Client: What is the target, and where does the binder sit on it?

Consultant: It is a DUF2267 domain-containing protein from Chryseolinea, possibly just one domain of it. The site is mostly helical, mixing hydrophobic and charged side chains, with loops at its edges.

Client: The target sequence is: MQNTSAQEEQAVKFFREIKNDLGANSTQKIVKLVRAVLSQLRKSLSHDQASLFIKKMPSIFQLLFVTNWRYEEKANTIEHLDELVESLYHQDKQSSGALFSSEVDALNSVIVVLRKLDKFFGIIGLNVLHYPLTQELKQAAVEDAA

The starting binder, a two-helix miniprotein, is: MTEEEVKALLAKVERTYQKLIALYDQGLEGSPAYREAFQSFLDQADELYDPRVKAFVDLVDNN

What do your answers rest on?

Consultant: Every structure and outcome here is computed from a model of the interface, and none is measured. Each design is compared with the template, the best binder so far. Swaps always refer to binder residues.

Client: In the binder's first helix, E14 grazes target M1 and Q2. In the second, R35 rests on target Y71. Say we engineer in E14S and R35N. Predicted gain, loss, or no real change in binding?

Consultant: No real change, so the template stays. S14 hydrogen-bonds to the target's M1 backbone, N35 has no steady partner, and binder F38 loses target H47. These may be minor contacts, or they may cancel out.

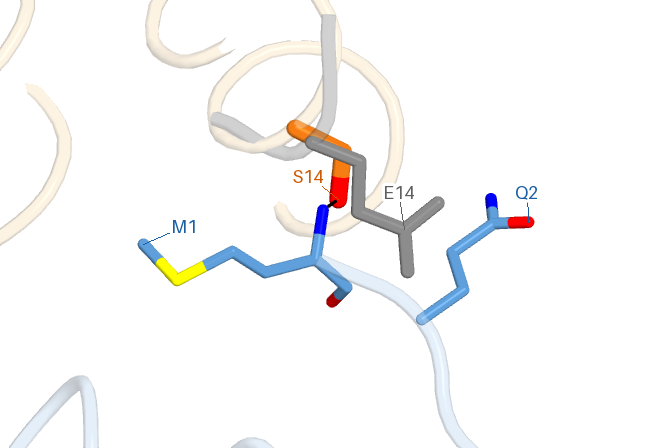
E14S beside target M1 and Q2, with the old side chain gray, the new one orange and target residues blue. Each close-up shows one of several predicted models, with close polar atoms joined by dashes; the text follows the consensus of the predictions, so the two can differ.

Client: In the second helix, A45 brushes target L63, V66 and T67, and D46 hydrogen-bonds to the target's N68 backbone. Does predicted binding get worse or better with A45Y and D46N?

Consultant: Most likely neither. N46 keeps the bond, and Y45 reaches target M1, Q62, L63 and V66. But binder F41 loses target V66 and binder R52 loses target I60, so the added ring seems only to redistribute the packing.

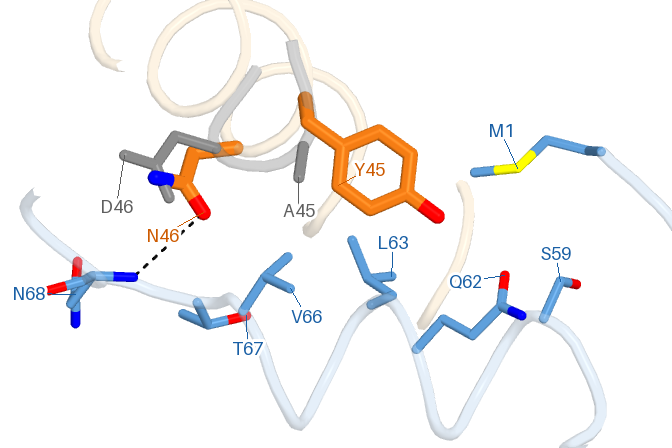
A45Y and D46N with target M1, Q62, L63, V66 and N68.

Client: Do R35A and D46E, at those contacts with target Y71 and N68, undermine what the template does well?

Consultant: No, the design is predicted to keep pace. A35 makes no lasting contact, and the longer E46 only skims target T67 and N68. Neither original contact looks essential.

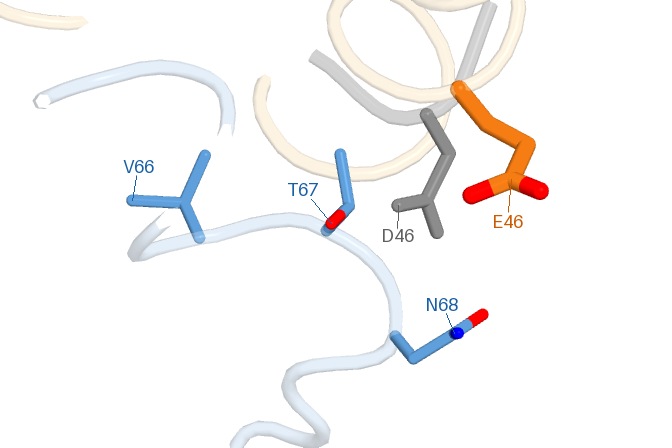
D46E near target V66, T67 and N68.

Client: Y17, in the first helix, lies against target I54. F56, in the second, sits among target A11, V12, F15 and I60. Say whether Y17H with F56V raises predicted binding.

Consultant: It doesn't; binding is flat. H17 retains target I54, and V56 retains F15 and I60. Binder Q39 gains a hydrogen bond to the target's Y71 backbone, and binder L48 meets target L63. A smaller hydrophobic residue at 56 apparently suffices in this combination.

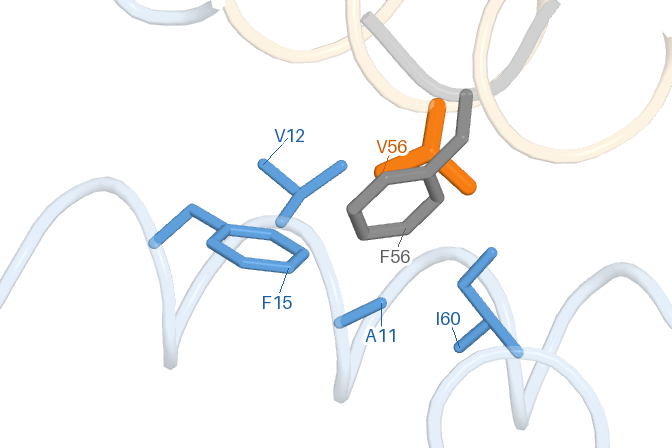
F56V among target A11, V12, F15 and I60.

Client: In the second helix, F38 touches target H47, W69 and Y71, while V57 touches target T27 and Q28. Would F38L with V57T be a gain or a loss in predicted binding?

Consultant: Neither one. L38 holds only Y71, and binder N63 loses its backbone bond to target R16. T57 keeps both neighbors, plausibly because threonine is shaped like valine and those neighbors are polar.

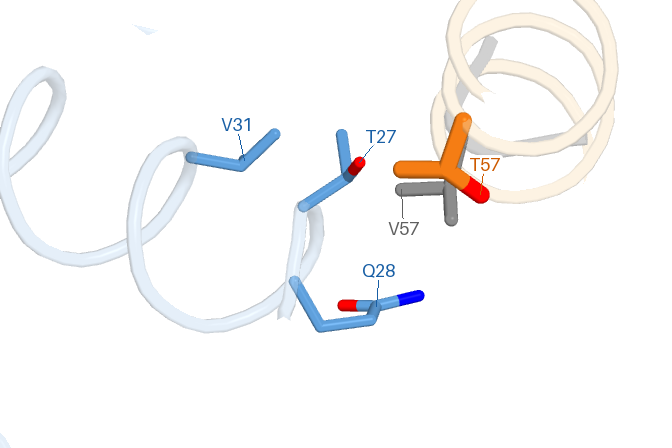
V57T beside target T27, Q28 and V31.

Client: Further along that helix, L42 contacts target V66, W69 and R70, and Y49 contacts target R35, L63, L64 and T67. V60 meets target V12, F15 and T27, with a backbone bond to R16. Say we introduce L42W, Y49D and V60I. What is predicted?

Consultant: A large loss, with no reliable placement for the binder. Tryptophan may crowd position 42, and aspartate replaces a broad ring with a charge beside two target leucines. This design alone can't separate the three swaps.

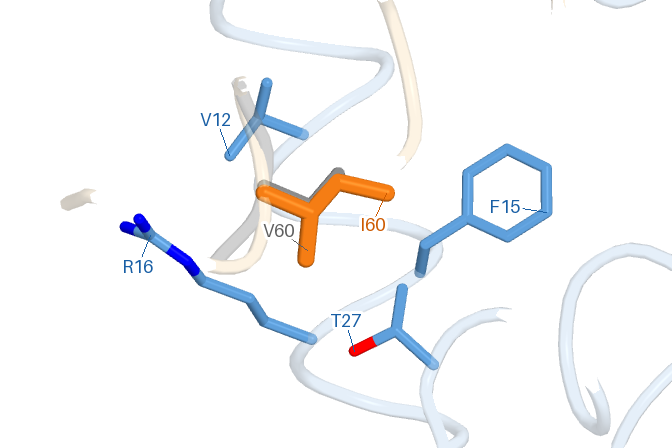
V60I with target V12, F15, R16 and T27.

Client: L48, in the second helix, has only a glancing contact with target L63. The binder's last residue, N63, makes a backbone bond to target R16. Worse or better with L48K and N63S?

Consultant: Worse, most likely. S63 keeps the bond, but K48 finds no stable partner. Binder Y49 loses target R35, L64 and T67, while binder K7 and L10 pick up contacts. That suggests a shifted pose, perhaps because lysine disturbs a hydrophobic spot.

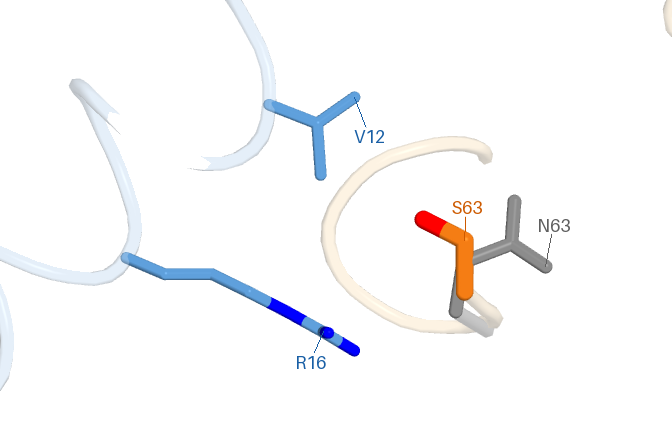
N63S near target V12 and R16.

Client: Back to E14, by target M1 and Q2, and Y17, on target I54. Do E14S and Y17F undermine the template?

Consultant: No, predicted binding holds level. S14 has no regular contact this time, F17 just brushes target S51 and I54, and binder N63 loses its bond to target R16. The tyrosine hydroxyl seems dispensable.

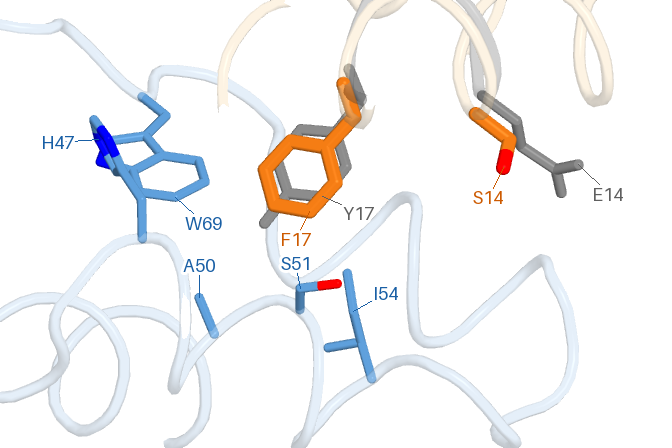
Y17F and E14S, with the old binder laid onto the new pose, and target H47, S51, I54 and W69.

Client: L59, late in the second helix, leans on target E8 and V12, and N63 has its backbone bond to target R16. Say whether L59S with N63Q raises binding.

Consultant: It doesn't; the prediction is flat. S59 only grazes target E8, V12 and R16, and Q63 lies against R16 instead of bonding to it. Position 59 evidently manages without a large hydrophobic side chain.

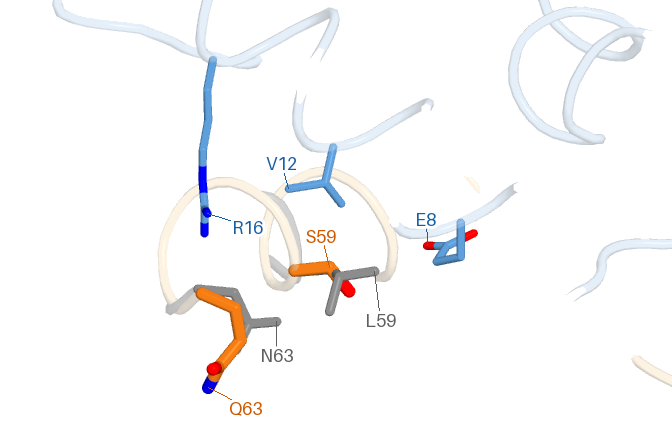
L59S and N63Q beside target E8, V12 and R16.

Client: Would E14R and R35S, replacing the light touch on target M1 and Q2 and the packing on Y71, be a gain or a loss?

Consultant: Neither, by the prediction. Both new residues lack steady contacts. Binder Y24 and E29 also leave target D48, losing some packing but easing a clash of like charges. Positions 14 and 35 look permissive.

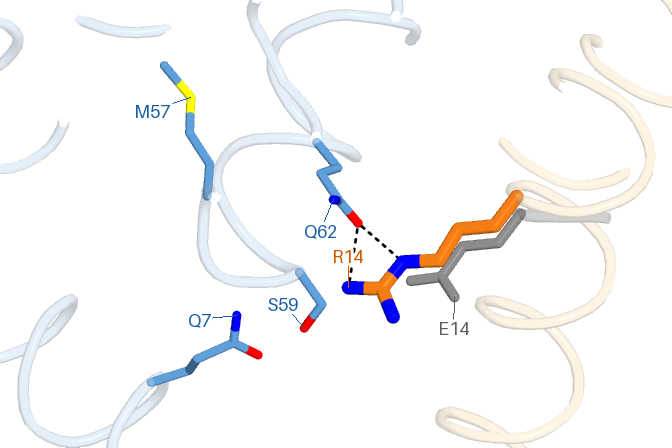
E14R, with the old binder laid onto the new pose, and target Q7, M57, S59 and Q62.

Client: Y24, in the first helix, rests on target D48. V53, in the second, lightly touches target Q28, V31, I60, L63 and L64. Say we make Y24R and V53G. Gain, loss, or no real change?

Consultant: A large predicted loss, and the pose becomes uncertain. Arginine might seem suited to target D48, but the pair fares badly. Glycine could loosen the helix and leave a cavity against the target's hydrophobic surface, though neither swap is isolated.

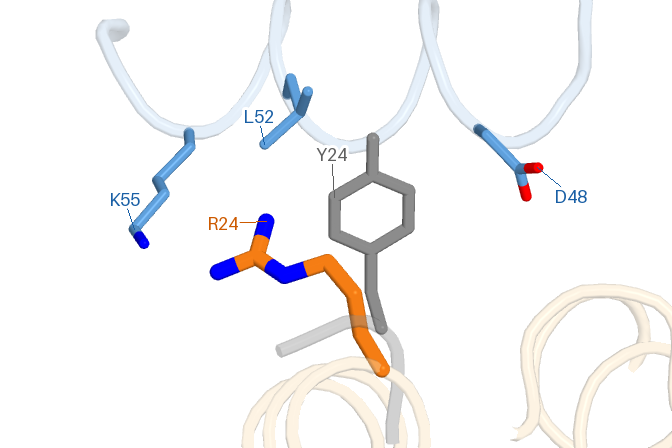
Y24R laid onto the earlier design's pose, with target D48, L52 and K55.

Client: F38 sits against target H47, W69 and Y71. D61, ending the second helix, forms a salt bridge with target K19 and a hydrogen bond with T27. Worse or better with F38A and D61T?

Consultant: Far worse, most likely, with no dependable pose. Alanine offers the aromatic cluster much less than leucine does, and threonine cannot form a salt bridge. Weakening two distant anchors together may be too much.

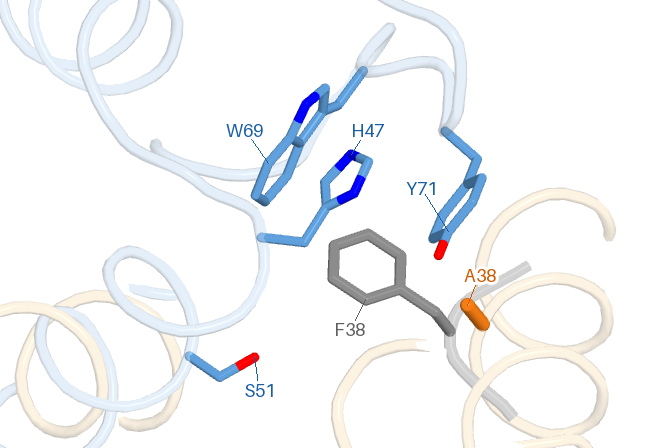
F38A laid onto the earlier design's pose, with target H47, S51, W69 and Y71.

Client: D46 bonds to the target's N68 backbone, L48 skims target L63, and Y49 spans target R35, L63, L64 and T67. Do D46Y, L48M and Y49M undermine the template?

Consultant: Yes, predicted binding falls, and the placement is too uncertain to read contacts. Methionine may not cover what the ring at 49 does, or tyrosine may be too bulky at 46. The swap at 48 could also contribute.

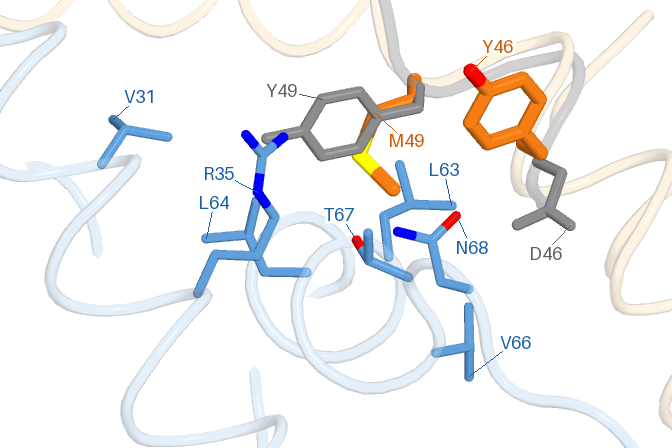
Y49M and D46Y with target R35, L63, L64, T67 and N68.

Client: Take E14 by target M1 and Q2, F38 on H47, W69 and Y71, and V60 on V12, F15, T27 and R16. Say whether E14D, F38Y and V60I raise predicted binding.

Consultant: They don't; it stays level. D14 bonds to the target's M1 backbone, and Y38 keeps all three partners. The new I60 holds only target V12 and T27, and binder R52 loses target I60. Since V60I is tolerated here, L42W or Y49D more likely explains the earlier loss.

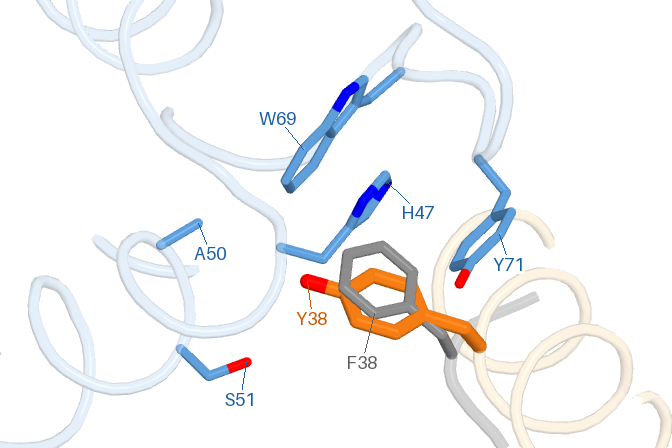
F38Y among target H47, W69 and Y71.

Client: In the first helix, Y17 contacts target I54 and Y24 contacts target D48. Would Y17I with Y24L be a gain or a loss?

Consultant: A predicted gain, and this becomes the template. I17 and L24 keep those partners, binder Y34 gains a hydrogen bond to the target's H47 backbone, and binder L48 settles on target L63. Smaller aliphatic side chains may let the helices seat better, but the credit belongs to the pair.

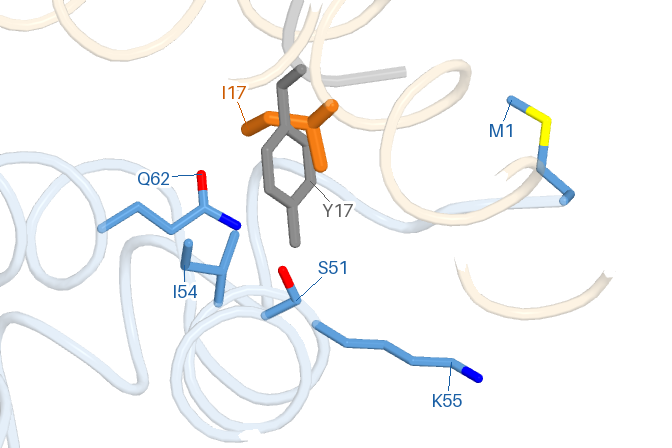
Y17I near target M1, S51, I54, K55 and Q62.

Client: Now binder L48 lies on target L63, F56 on target A11, V12, F15 and I60, and N63 bonds to target R16. Say we add L48F, F56Y and N63L. What is the prediction?

Consultant: A large loss, with no trustworthy pose, so the template stands. Tyrosine could push a hydroxyl into the hydrophobic patch that accepts phenylalanine and valine. A ring at 48 could crowd its neighbors, and N63L can't be excluded.

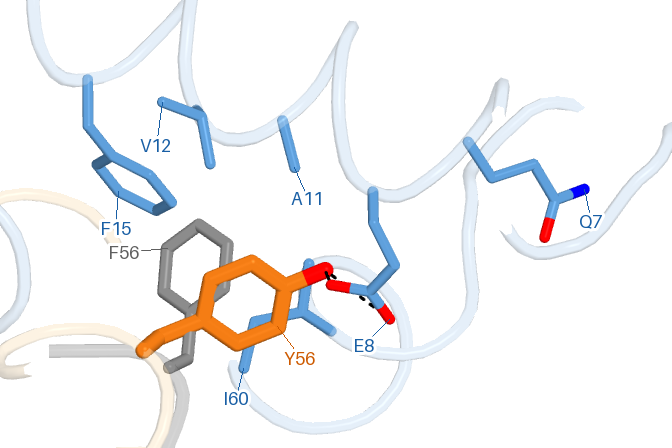
F56Y with target E8, A11, V12, F15 and I60.

Client: L23, in the first helix, and L28, in the connecting loop, have no steady target contact. L59 rests on target E8 and V12. Worse or better with L23Q, L28N and L59E?

Consultant: Far better, most likely, and this becomes the template. Q23 and N28 still don't engage the target, and E59 keeps target V12 but sits near the like-charged E8. Binder I17 moves from target I54 to Q62, binder L20 gains V66, and binder I21 gains I54. Binder E29 leaves target D48, and Y34 loses its bond to the H47 backbone.

The swapped residues' own contacts don't explain the gain. Replacing possibly exposed leucines with polar residues may favor a better seating of the first helix.

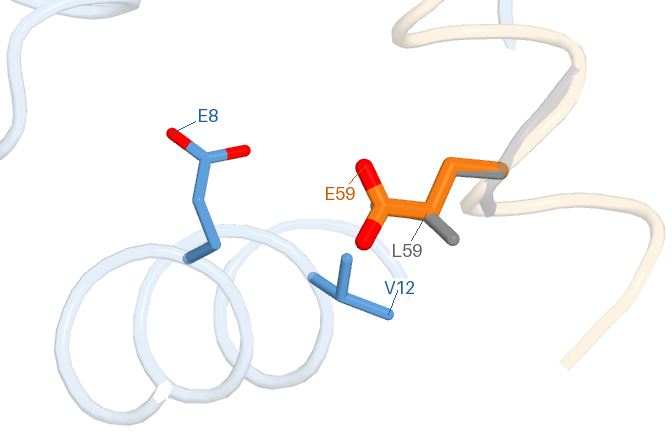
L59E beside target E8 and V12.

Client: Which design is best overall?

Consultant: That last one, carrying Y17I, Y24L, L23Q, L28N and L59E. It is predicted to bind far better than the start, with a confidently modelled interface. Its sequence is: MTEEEVKALLAKVERTIQKLIAQLDQGNEGSPAYREAFQSFLDQADELYDPRVKAFVDEVDNN

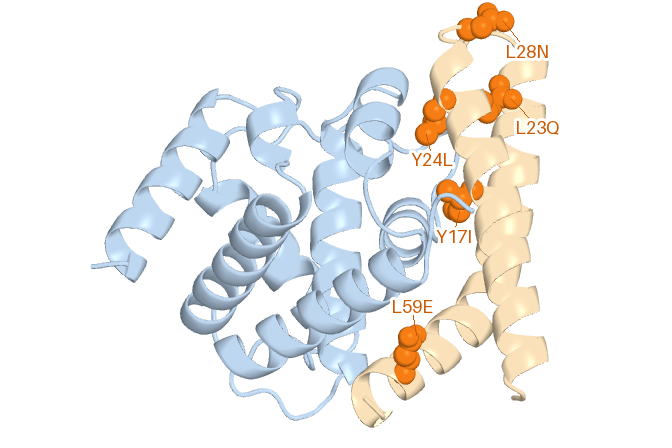
The final complex, with the target pale blue, the binder pale orange and side chains that differ from the start as orange spheres.

Client: So what does this target want from a binder?

Consultant: The predictions favor a hydrophobic face along the second helix. Binder F38 meets target H47, W69 and Y71, with tyrosine or leucine also tolerated. Binder L42 covers target V66 and W69, and binder Y49 spans target R35, L63, L64 and T67. Binder F56 and V60 cover target V12 and F15, where valine at 56 or isoleucine at 60 also works.

Polar links flank that face: binder D61 to target K19 and T27, binder R52 to target E8, and binder D25 to target S51 and K55. On the first helix, the predictions favor aliphatic residues at 17 and 24, alongside L20 and I21. They favor polar residues at 23, 28 and 59 as a set, and show little preference at 14 and 35.

They disfavor designs that strip both F38 and D61, replace Y49, add bulk at 42, alter L48, put tyrosine at 56, or combine arginine at 24 with glycine at 53. Those swaps all come in groups, so each warning is an inference.